Nanobody designs against an Actinomycetota secondary thiamine-phosphate synthase

The starting design is a nanobody (VHH): QVQLVESGGGVVQPGRSLRLSCAASGSLSNQYVMGWYRQAPGKQRELVASIGLIGDKTNYADSVKGRFTISRDNSKNTMYLQMNSLKPEDTAVYYCYAQSRIRVINPSSPGDEYWGQGTQVTVSS

Its target is a secondary thiamine-phosphate synthase enzyme from Actinomycetota: MRSVTTTVEVAAPQRYDYLDLTEELQRAIKDSGVTDGAAIVFCAHTTCALLINEWEDGAMRDFRSRMQHLVPEDVYYAHDDLDRRTQNLEESHERRNGHSHVKAMLLSASSHAIPVIAGEPAFGRWQRLILFEMDEPKERQVLFQVFGE

The two are predicted to dock like this:
């Protein structure tokens, strides 16, 4: 039984950009020596999401557009109301991002468990591991924990 | 290892068009931000245009808006810059640029940044 954890730092260039992490996951599995087991992928942030879906420009523009429609930026969010909010203000760079927290909660996409079979992630032909940035560009940490035999 | 190779530069008269291409040798994954920079003699290198990873978020320098169009064909690992209505002030060496937005920490790997060798564009009569 092996357990190997790899950390990647990612920085999408703009809000609502995507980064494809599939090759990094494949590399982490290969470097771990695990041929039969699982990989846990985890985003340690509250305003980005890990997605497993097709990397196709139209579908990704559709998803961005639909998320912005469903959870608009230009409405009131109590998280952004600095006249009333008192909690978790010690990180001095809080910005208006209440919409991104709501989007992240709706997606519930902080982690996935992916089977490892024959030393590969068990993705279907079109599945990619995708990071979706919903706030502002900054470094994000994503963990790959690979374990098994 | 990625190498970027520009092509399509040359000498043209004002008002004419050129199309630059940037071909990547090797596989560029959907993790690289790409763009075009230019540098005129004696001046600082400046961003001309950039394009997001899914091809729909473009940015242009004010001096080229409406005249230049950037595009990206991920199936061919190629980025393009269509340059219309060229002016003498567009004369420069044009560089293709790609930067990885992912850095593996454990195990450590270097962040990747790639530049082409440049292609000369000269706009003169």
């Amino acid at each position: 039984m092996r357990s190997v954890t790899t950390t990647v730092e990612v920085a999408a260039p703009q809000r609502y950009d995507y980064l494809d992490l599939t090759e990094e996951l494949q590399r982490a599995i290969k470097d771990s020596g695990v041929t039969d087991g699982a990989a846990i992928v985890f985003c340690a942030h509250t305003t980005c999401a890990l997605l497993i879906n097709e990397w196709e420009d139209g579908a990704m523009r559709d998803f961005r557009s639909r998320m912005q429609h469903l959870v608009p930026e230009d409405v009131y969010y109590a998280h952004d109301d600095l006249d009333r909010r008192t909690q978790n203000l010690e990180e001095s760079h809080e910005r208006r991002n209440g919409h991104s927290h709501v989007k992240a909660m709706l997606l519930s996409a902080s982690s996935h468990a992916i089977p490892v079979i024959a030393g590969e992630p068990a993705f279907g032909r079109w599945q990619r591991l995708i990071l979706f940035e919903m706030d502002e560009p900054k470094e994000r940490q994503v963990l790959f924990q690979v374990f098994g035999e | 290892q990625v190498q970027l190779v520009e092509s399509g530069g040359g000498v043209v008269q004002p008002g004419r068009s050129l199309r630059l291409s940037c071909a990547a040798s090797g596989s560029l994954s959907n993790q690289y931000v790409m763009g075009w920079y230019r540098q005129a003699p004696g001046k600082q290198r400046e961003l001309v245009a950039s394009i997001g990873l899914i091809g729909d978020k473009t940015n242009y320098a004010d001096s080229v808006k409406g005249r230049f169009t950037i595009s990206r064909d991920n199936s061919k690992n190629t980025m393009y810059l269509q340059m219309n209505s060229l002016k003498p002030e567009d004369t420069a060496v044009y560089y293709c640029y790609a930067q990885s937005r992912i850095r593996v920490i454990n195990p450590s790997s270097p962040g990747d940044e790639y530049w082409g060798q440049g292609t000369q564009v000269t706009v003169s009569s």

All structures and outcomes here are computed predictions, plausible but untested by experiment. Numbering is sequential along each chain, and residues belong to the binder unless marked as the target's.

CDR3 runs along a target strand, with Arg101, Arg103 and Ile105 making backbone hydrogen bonds to target Ala11, Glu9 and Thr7. In CDR2, Ile54 rests against target Tyr18, Trp55 and Met60, while Lys57 forms a salt bridge with target Asp17. CDR1 adds hydrogen bonds to target Asp20 and Glu24.

The first design combines Lys57→Arg, Ile102→Val and Pro107→Arg, and is expected to enhance affinity. Arg57 keeps the salt bridge and adds a hydrogen bond to target Gln14, plausibly because arginine offers more donors. Val102 retains target Val10, Leu21 and Glu24 and also meets target Leu19, while Arg107 makes no lasting contact. All three swaps carry forward.

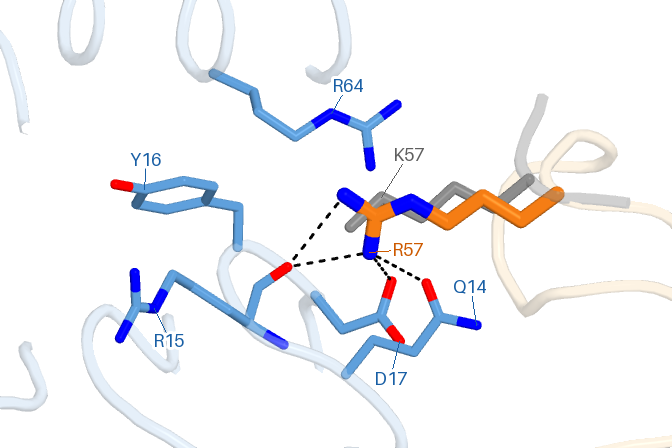
Lys57→Arg near target Gln14, Asp17 and Arg64, with the old side chain gray, the new one orange and target residues blue. Dashes in these pictures mark polar contacts in a single prediction; only those that persist from model to model count as bonds in the text.

Arg101→Gln, Val102→His and Ile105→Tyr together are predicted to be very damaging. The original residues line the target strand and the nonpolar surface around target Val10 and Leu19. No reliable placement emerges for this design; a larger, more polar histidine may fit poorly there, but its effect cannot be separated from the others.

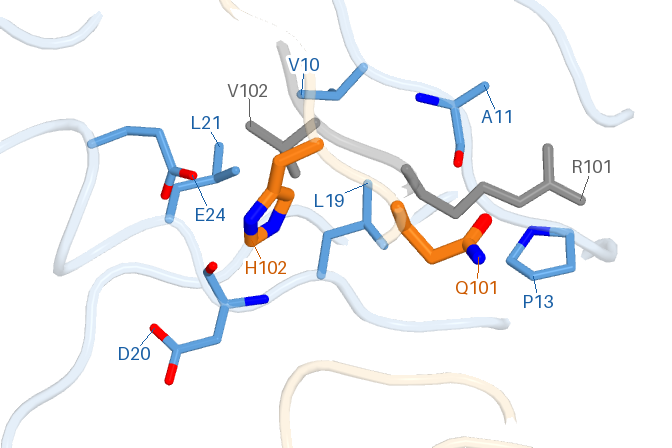
Val102→His and Arg101→Gln beside target Val10, Ala11, Pro13 and Leu19.

With Ser29→Asn and Arg101→Pro, affinity is expected to fall sharply. Ser29 only grazes target Glu23, whereas Arg101 bonds to the backbone of target Ala11 and lies over target Pro13 and Leu19. Proline could remove some of that cover or restrict the loop, though the new complex is too uncertain to tell.

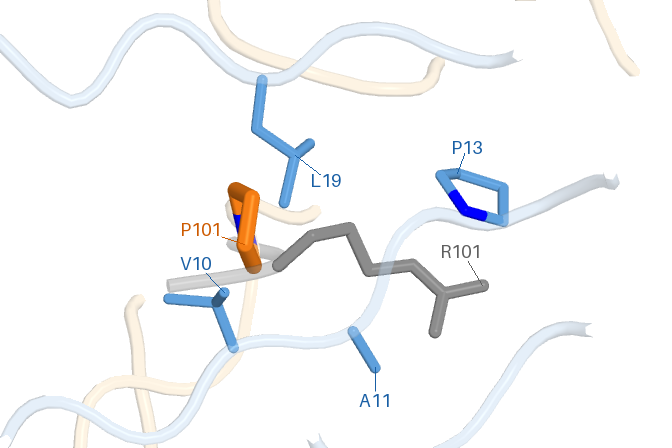
Arg101→Pro beside target Val10, Ala11, Pro13 and Leu19.

In CDR2, Ile54→Gln with Arg57→Val is predicted to be very harmful. One swap puts a polar amide where isoleucine meets target Trp55 and Met60, and the other removes the charge paired with target Asp17. Either could explain why the binder finds no dependable position.

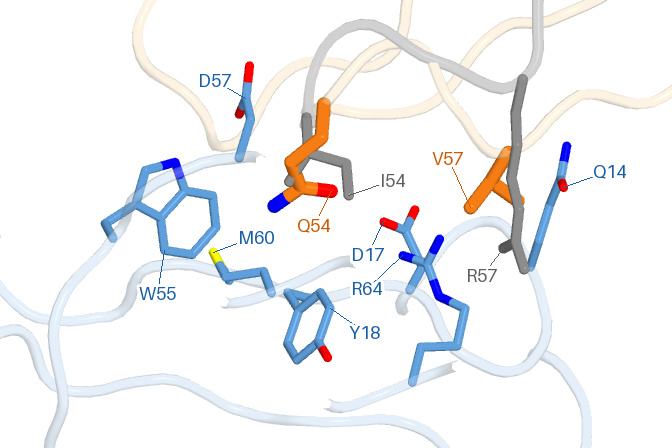
Ile54→Gln and Arg57→Val among target Asp17, Tyr18, Trp55 and Met60.

Pairing Gln31→Asn with Ile105→Lys is predicted to be advantageous. The shorter Asn31 trades a hydrogen bond to target Glu24 for one to the backbone of target Asp20, and Leu53 gains contact with target Trp55. Position 105 loses its backbone bond to target Thr7, and Asn30 its backbone pairing with target Asp20, so the contacts do not clearly explain the gain. This becomes the best design so far.

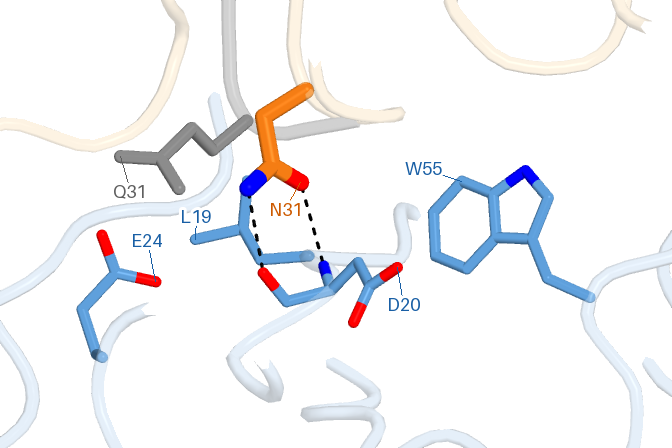
Gln31→Asn near target Leu19, Asp20 and Glu24.

The combination of Ser29→Asn, Gly55→Phe and Arg101→Pro is expected to reduce affinity. Asn29 bonds to target Glu23, Pro101 meets target Ala11 and Leu19, and Phe55 reaches target Tyr18 and Met60 where glycine had no stable contact. However, Ile54 loses target Tyr18 and its backbone bond to target Arg61, suggesting that two bulky neighbors compete for one surface.

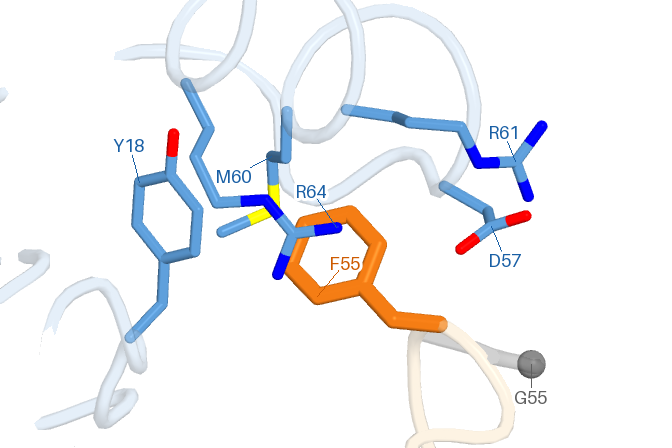
Gly55→Phe beside target Tyr18, Asp57, Met60 and Arg61.

Ser29→Asn and Arg101→Pro, this time with Ile54→Ala, are predicted to be severely damaging. Isoleucine spans target Tyr18, Trp55, Asp57 and Met60, but alanine reaches only the tryptophan. Leaving this largely hydrophobic patch uncovered probably costs more than the backbone bonds regained in CDR3 can repay.

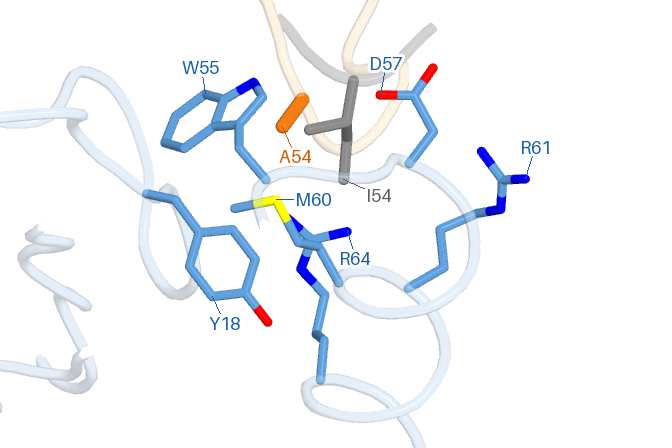
Ile54→Ala facing target Tyr18, Trp55, Asp57 and Met60.

A design with Asn30→Ser, Ile54→Val and Arg101→Leu is expected to reduce affinity greatly. The swaps shorten side chains that touch target Asp20, the patch around target Trp55, and target Pro13, respectively. Several small losses of reach may add up, although there is no trustworthy structure to confirm it.

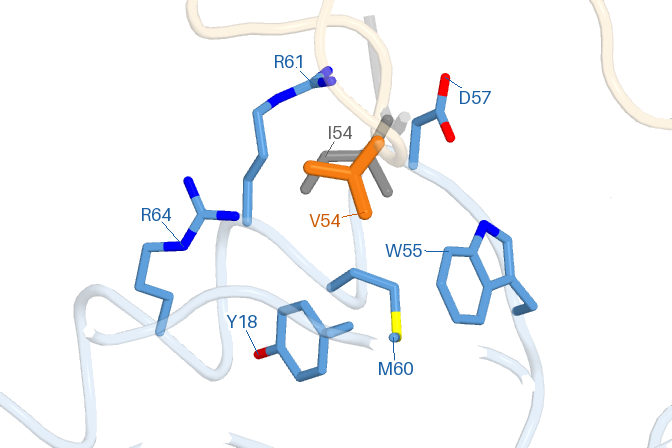
Ile54→Val facing target Tyr18, Trp55 and Met60.

Gly55→Phe and Arg101→Pro, with Ser29 unchanged, are predicted to be harmful. Position 101 exchanges target Pro13 for target Leu19 and a backbone bond to target Ala11. Phe55 again meets target Tyr18 and Met60, while Ile54 loses its bond to target Arg61 and Asp56 its salt bridge to target Arg64. The pair is therefore unfavorable here with or without Asn29.

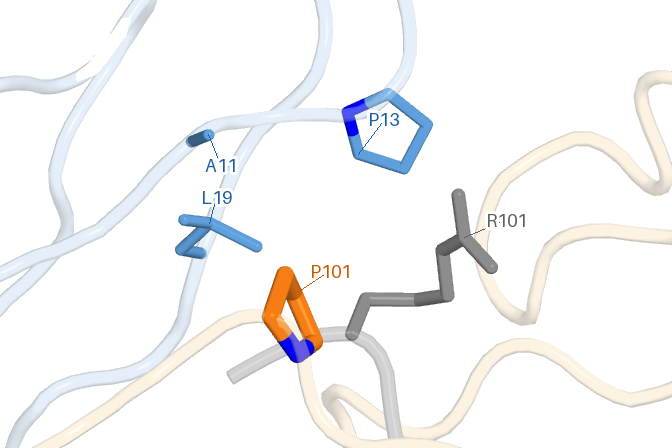
Arg101→Pro next to target Ala11, Pro13 and Leu19.

For Asn30→Ser, Arg57→Ser and Arg107→Pro, the prediction is a large loss of affinity. In the best design so far, Asn30 bonds to target Asp20, and the arginines form salt bridges with target Asp17 and Glu24. The new binder cannot be placed reliably, perhaps because it gives up two positive charges facing acidic residues.

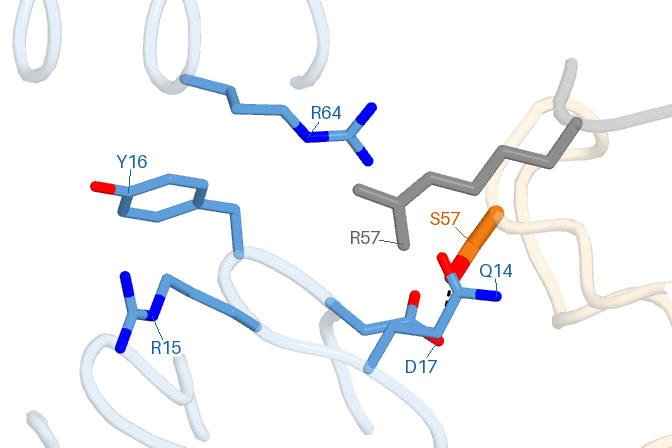
Arg57→Ser near target Gln14, Arg15 and Asp17.

Asn30→Gly, Leu53→His and Pro110→Thr are together predicted to be damaging. His53 adds a hydrogen bond to target Trp55, but Ile54 loses touch with that ring, and Gly30 gives up the bond to target Asp20. These losses seem to outweigh the new bond. Position 110 stays off the interface.

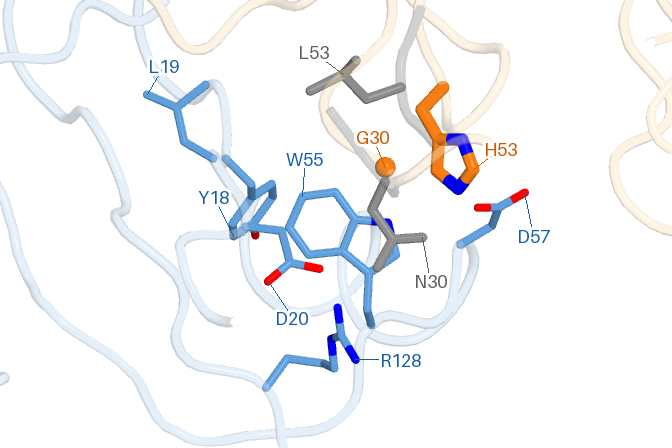
Leu53→His and Asn30→Gly around target Asp20 and Trp55.

Combining Ile54→Ala with Gly55→Phe is predicted to be helpful. The binder shifts, and Phe55 takes over target Tyr18, Trp55, Asp57 and Met60 while Ala54 stays against the tryptophan. Asn30 loses its hold on target Asp20, but Val33 regains target Pro13 and Arg57 bonds to the backbone of target Tyr16. Each swap has appeared without the other in poorer designs, albeit alongside Pro101, so a likely reading is that alanine makes room and the ring replaces the missing bulk. Both are kept.

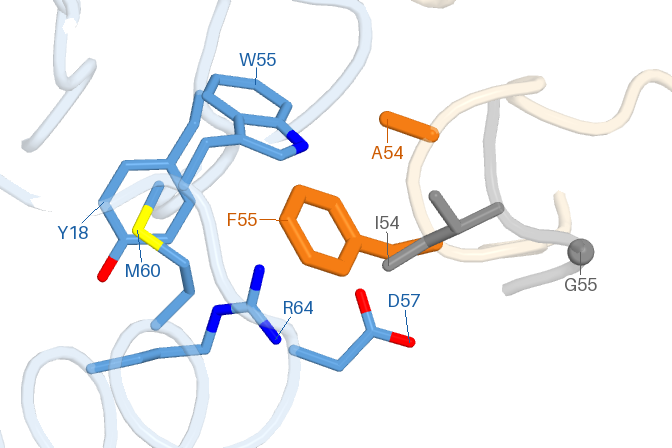
Ile54→Ala and Gly55→Phe at target Tyr18, Trp55 and Met60, with the old binder laid onto the new pose.

Asn31→Thr plus Val33→Gly is expected to reduce affinity substantially. Asn31 touches target Leu19 and bonds to the backbone of target Asp20, and Val33 covers target Pro13. Threonine may miss that bond and glycine has no side chain to offer, but the resulting arrangement is uncertain.

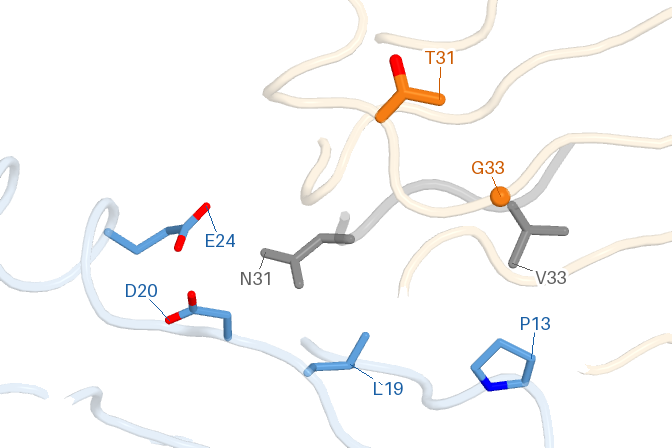
Asn31→Thr and Val33→Gly near target Pro13, Leu19 and Asp20, with the variant laid onto the earlier design's pose.

Within CDR3, Val102→Gln, Val104→Phe and Lys105→Arg are predicted to be highly damaging. Val102 sits among target Val10, Leu19 and Leu21, Val104 skims the target strand, and Lys105 now pairs with the backbone of target Thr7. No convincing complex forms; a polar group in the nonpolar site, or a large ring beside the strand, could be responsible.

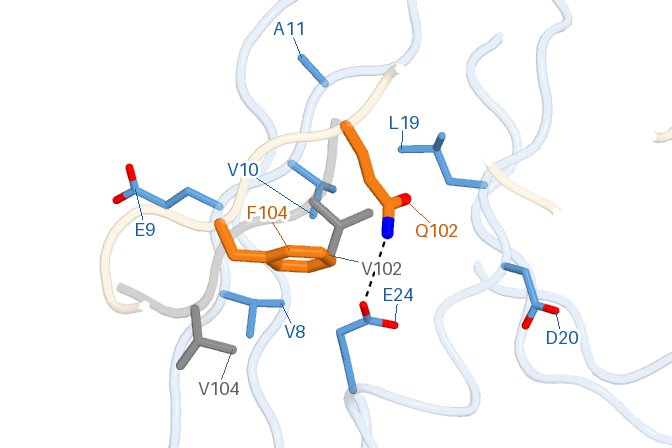
Val102→Gln and Val104→Phe along target Val8, Glu9, Val10 and Leu19.

A design carrying Arg57→Lys, Arg101→Lys and Arg103→Leu is predicted to be very harmful. Leucine cannot replace the salt bridges from Arg103 to target Glu9 and Glu139. The lysines preserve charge, but may not sustain networks such as the bonds from Arg57 to target Gln14, Arg15 and Tyr16. Without a dependable structure, the cause stays open.

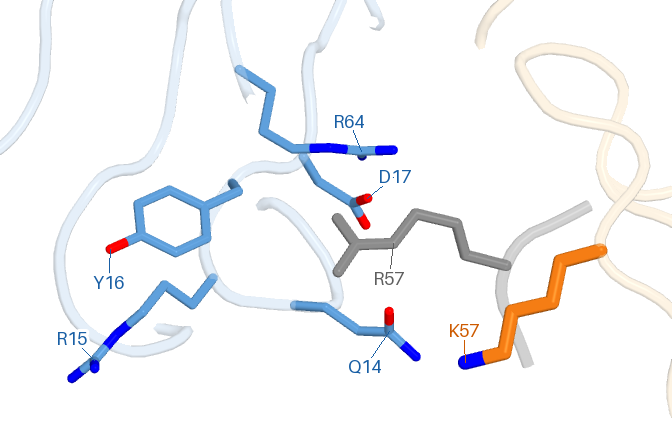
Arg57→Lys beside target Gln14, Arg15, Tyr16 and Asp17.

Val102→Phe with Arg107→Met is expected to reduce affinity markedly. Met107 gains several contacts but forfeits the salt bridge that Arg107 now makes with target Asp31. Phe102 loses target Leu19, and the binder shifts, taking Val33 off target Pro13 and Phe55 off target Tyr18. The ring at 102 may be too large for its site.

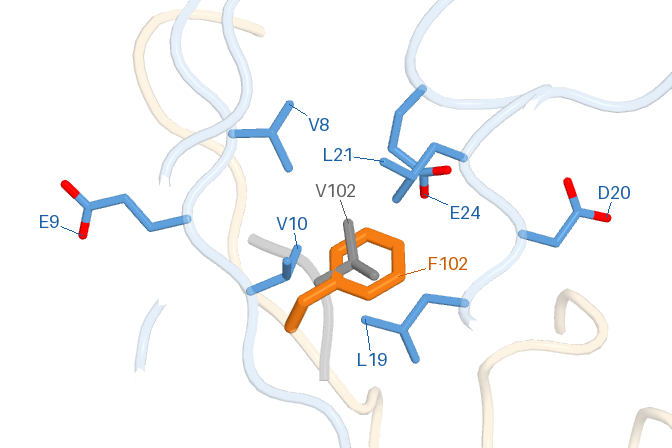
Val102→Phe among target Val10, Leu19, Leu21 and Glu24.

Together, Asn30→Val, Gly52→Thr and Arg101→Pro are expected to enhance affinity. Val30 settles against target Trp55, which asparagine only brushed. Pro101 keeps target Leu19 and the backbone bond to target Ala11 but leaves target Pro13, which Thr52 now contacts. That replacement may explain why proline is accommodated here, though no swap is isolated. This becomes the best design so far.

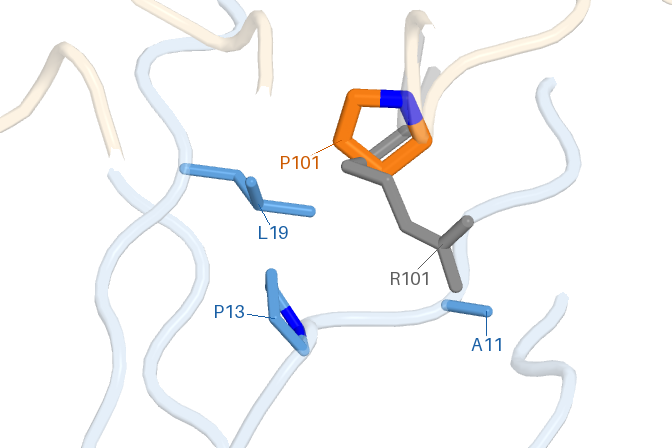
Arg101→Pro alongside target Ala11, Pro13 and Leu19.

Asp56→Gly, Pro110→Ser and Gly111→Glu are predicted to be tolerated, with essentially no change. None of these positions holds a lasting target contact before or after the swaps, which fits the neutral result. They are not carried forward.

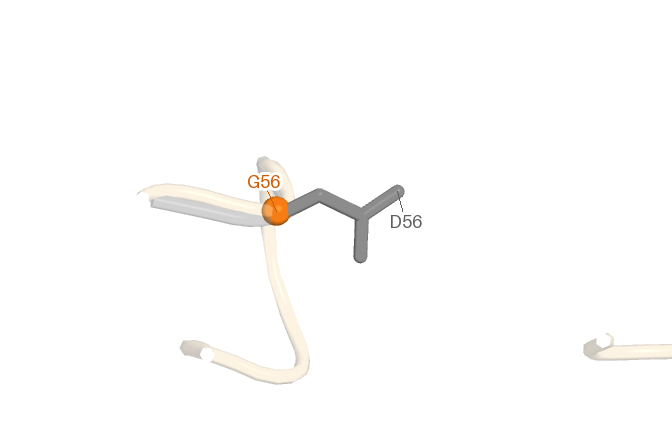
Asp56→Gly, with no target residue close enough to be drawn.

The best design overall is the one that added Val30, Thr52 and Pro101: QVQLVESGGGVVQPGRSLRLSCAASGSLSVNYVMGWYRQAPGKQRELVASITLAFDRTNYADSVKGRFTISRDNSKNTMYLQMNSLKPEDTAVYYCYAQSPVRVKNRSSPGDEYWGQGTQVTVSS

It also carries Asn31, Ala54, Phe55, Arg57, Val102, Lys105 and Arg107 from earlier swaps. It is predicted to be far better than the start, with moderate confidence in the modelled interface.

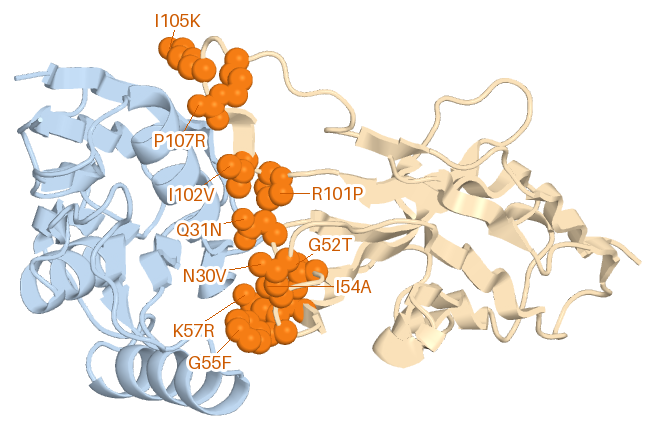
The whole final complex, with the target pale blue, the binder pale orange and side chains that differ from the start as orange spheres.

Against this target, the predictions favor a CDR3 whose backbone pairs with target Ala11, Glu9 and Thr7 through positions 101, 103 and 105. They favor a compact hydrophobic residue at 102, arginine at 103 for target Glu9 and Glu139, and arginine at 107 for target Asp31. Proline at 101 fares well in the design where Thr52 joins Val33 on target Pro13.

In CDR2, they favor one large hydrophobic side chain with a small neighbor against target Trp55 and Met60, best supplied by Phe55 and Ala54, and arginine at 57 for target Asp17 and the nearby backbone. In CDR1, Val30 adds nonpolar contact with target Trp55, and Asn31 bonds to the backbone of target Asp20.

The predictions argue against making 54 and 55 both bulky or both small, placing polar or aromatic residues at 102, uncovering target Pro13, and removing the arginines that face acidic residues. Because every design changes several positions, these preferences are best supported as combinations.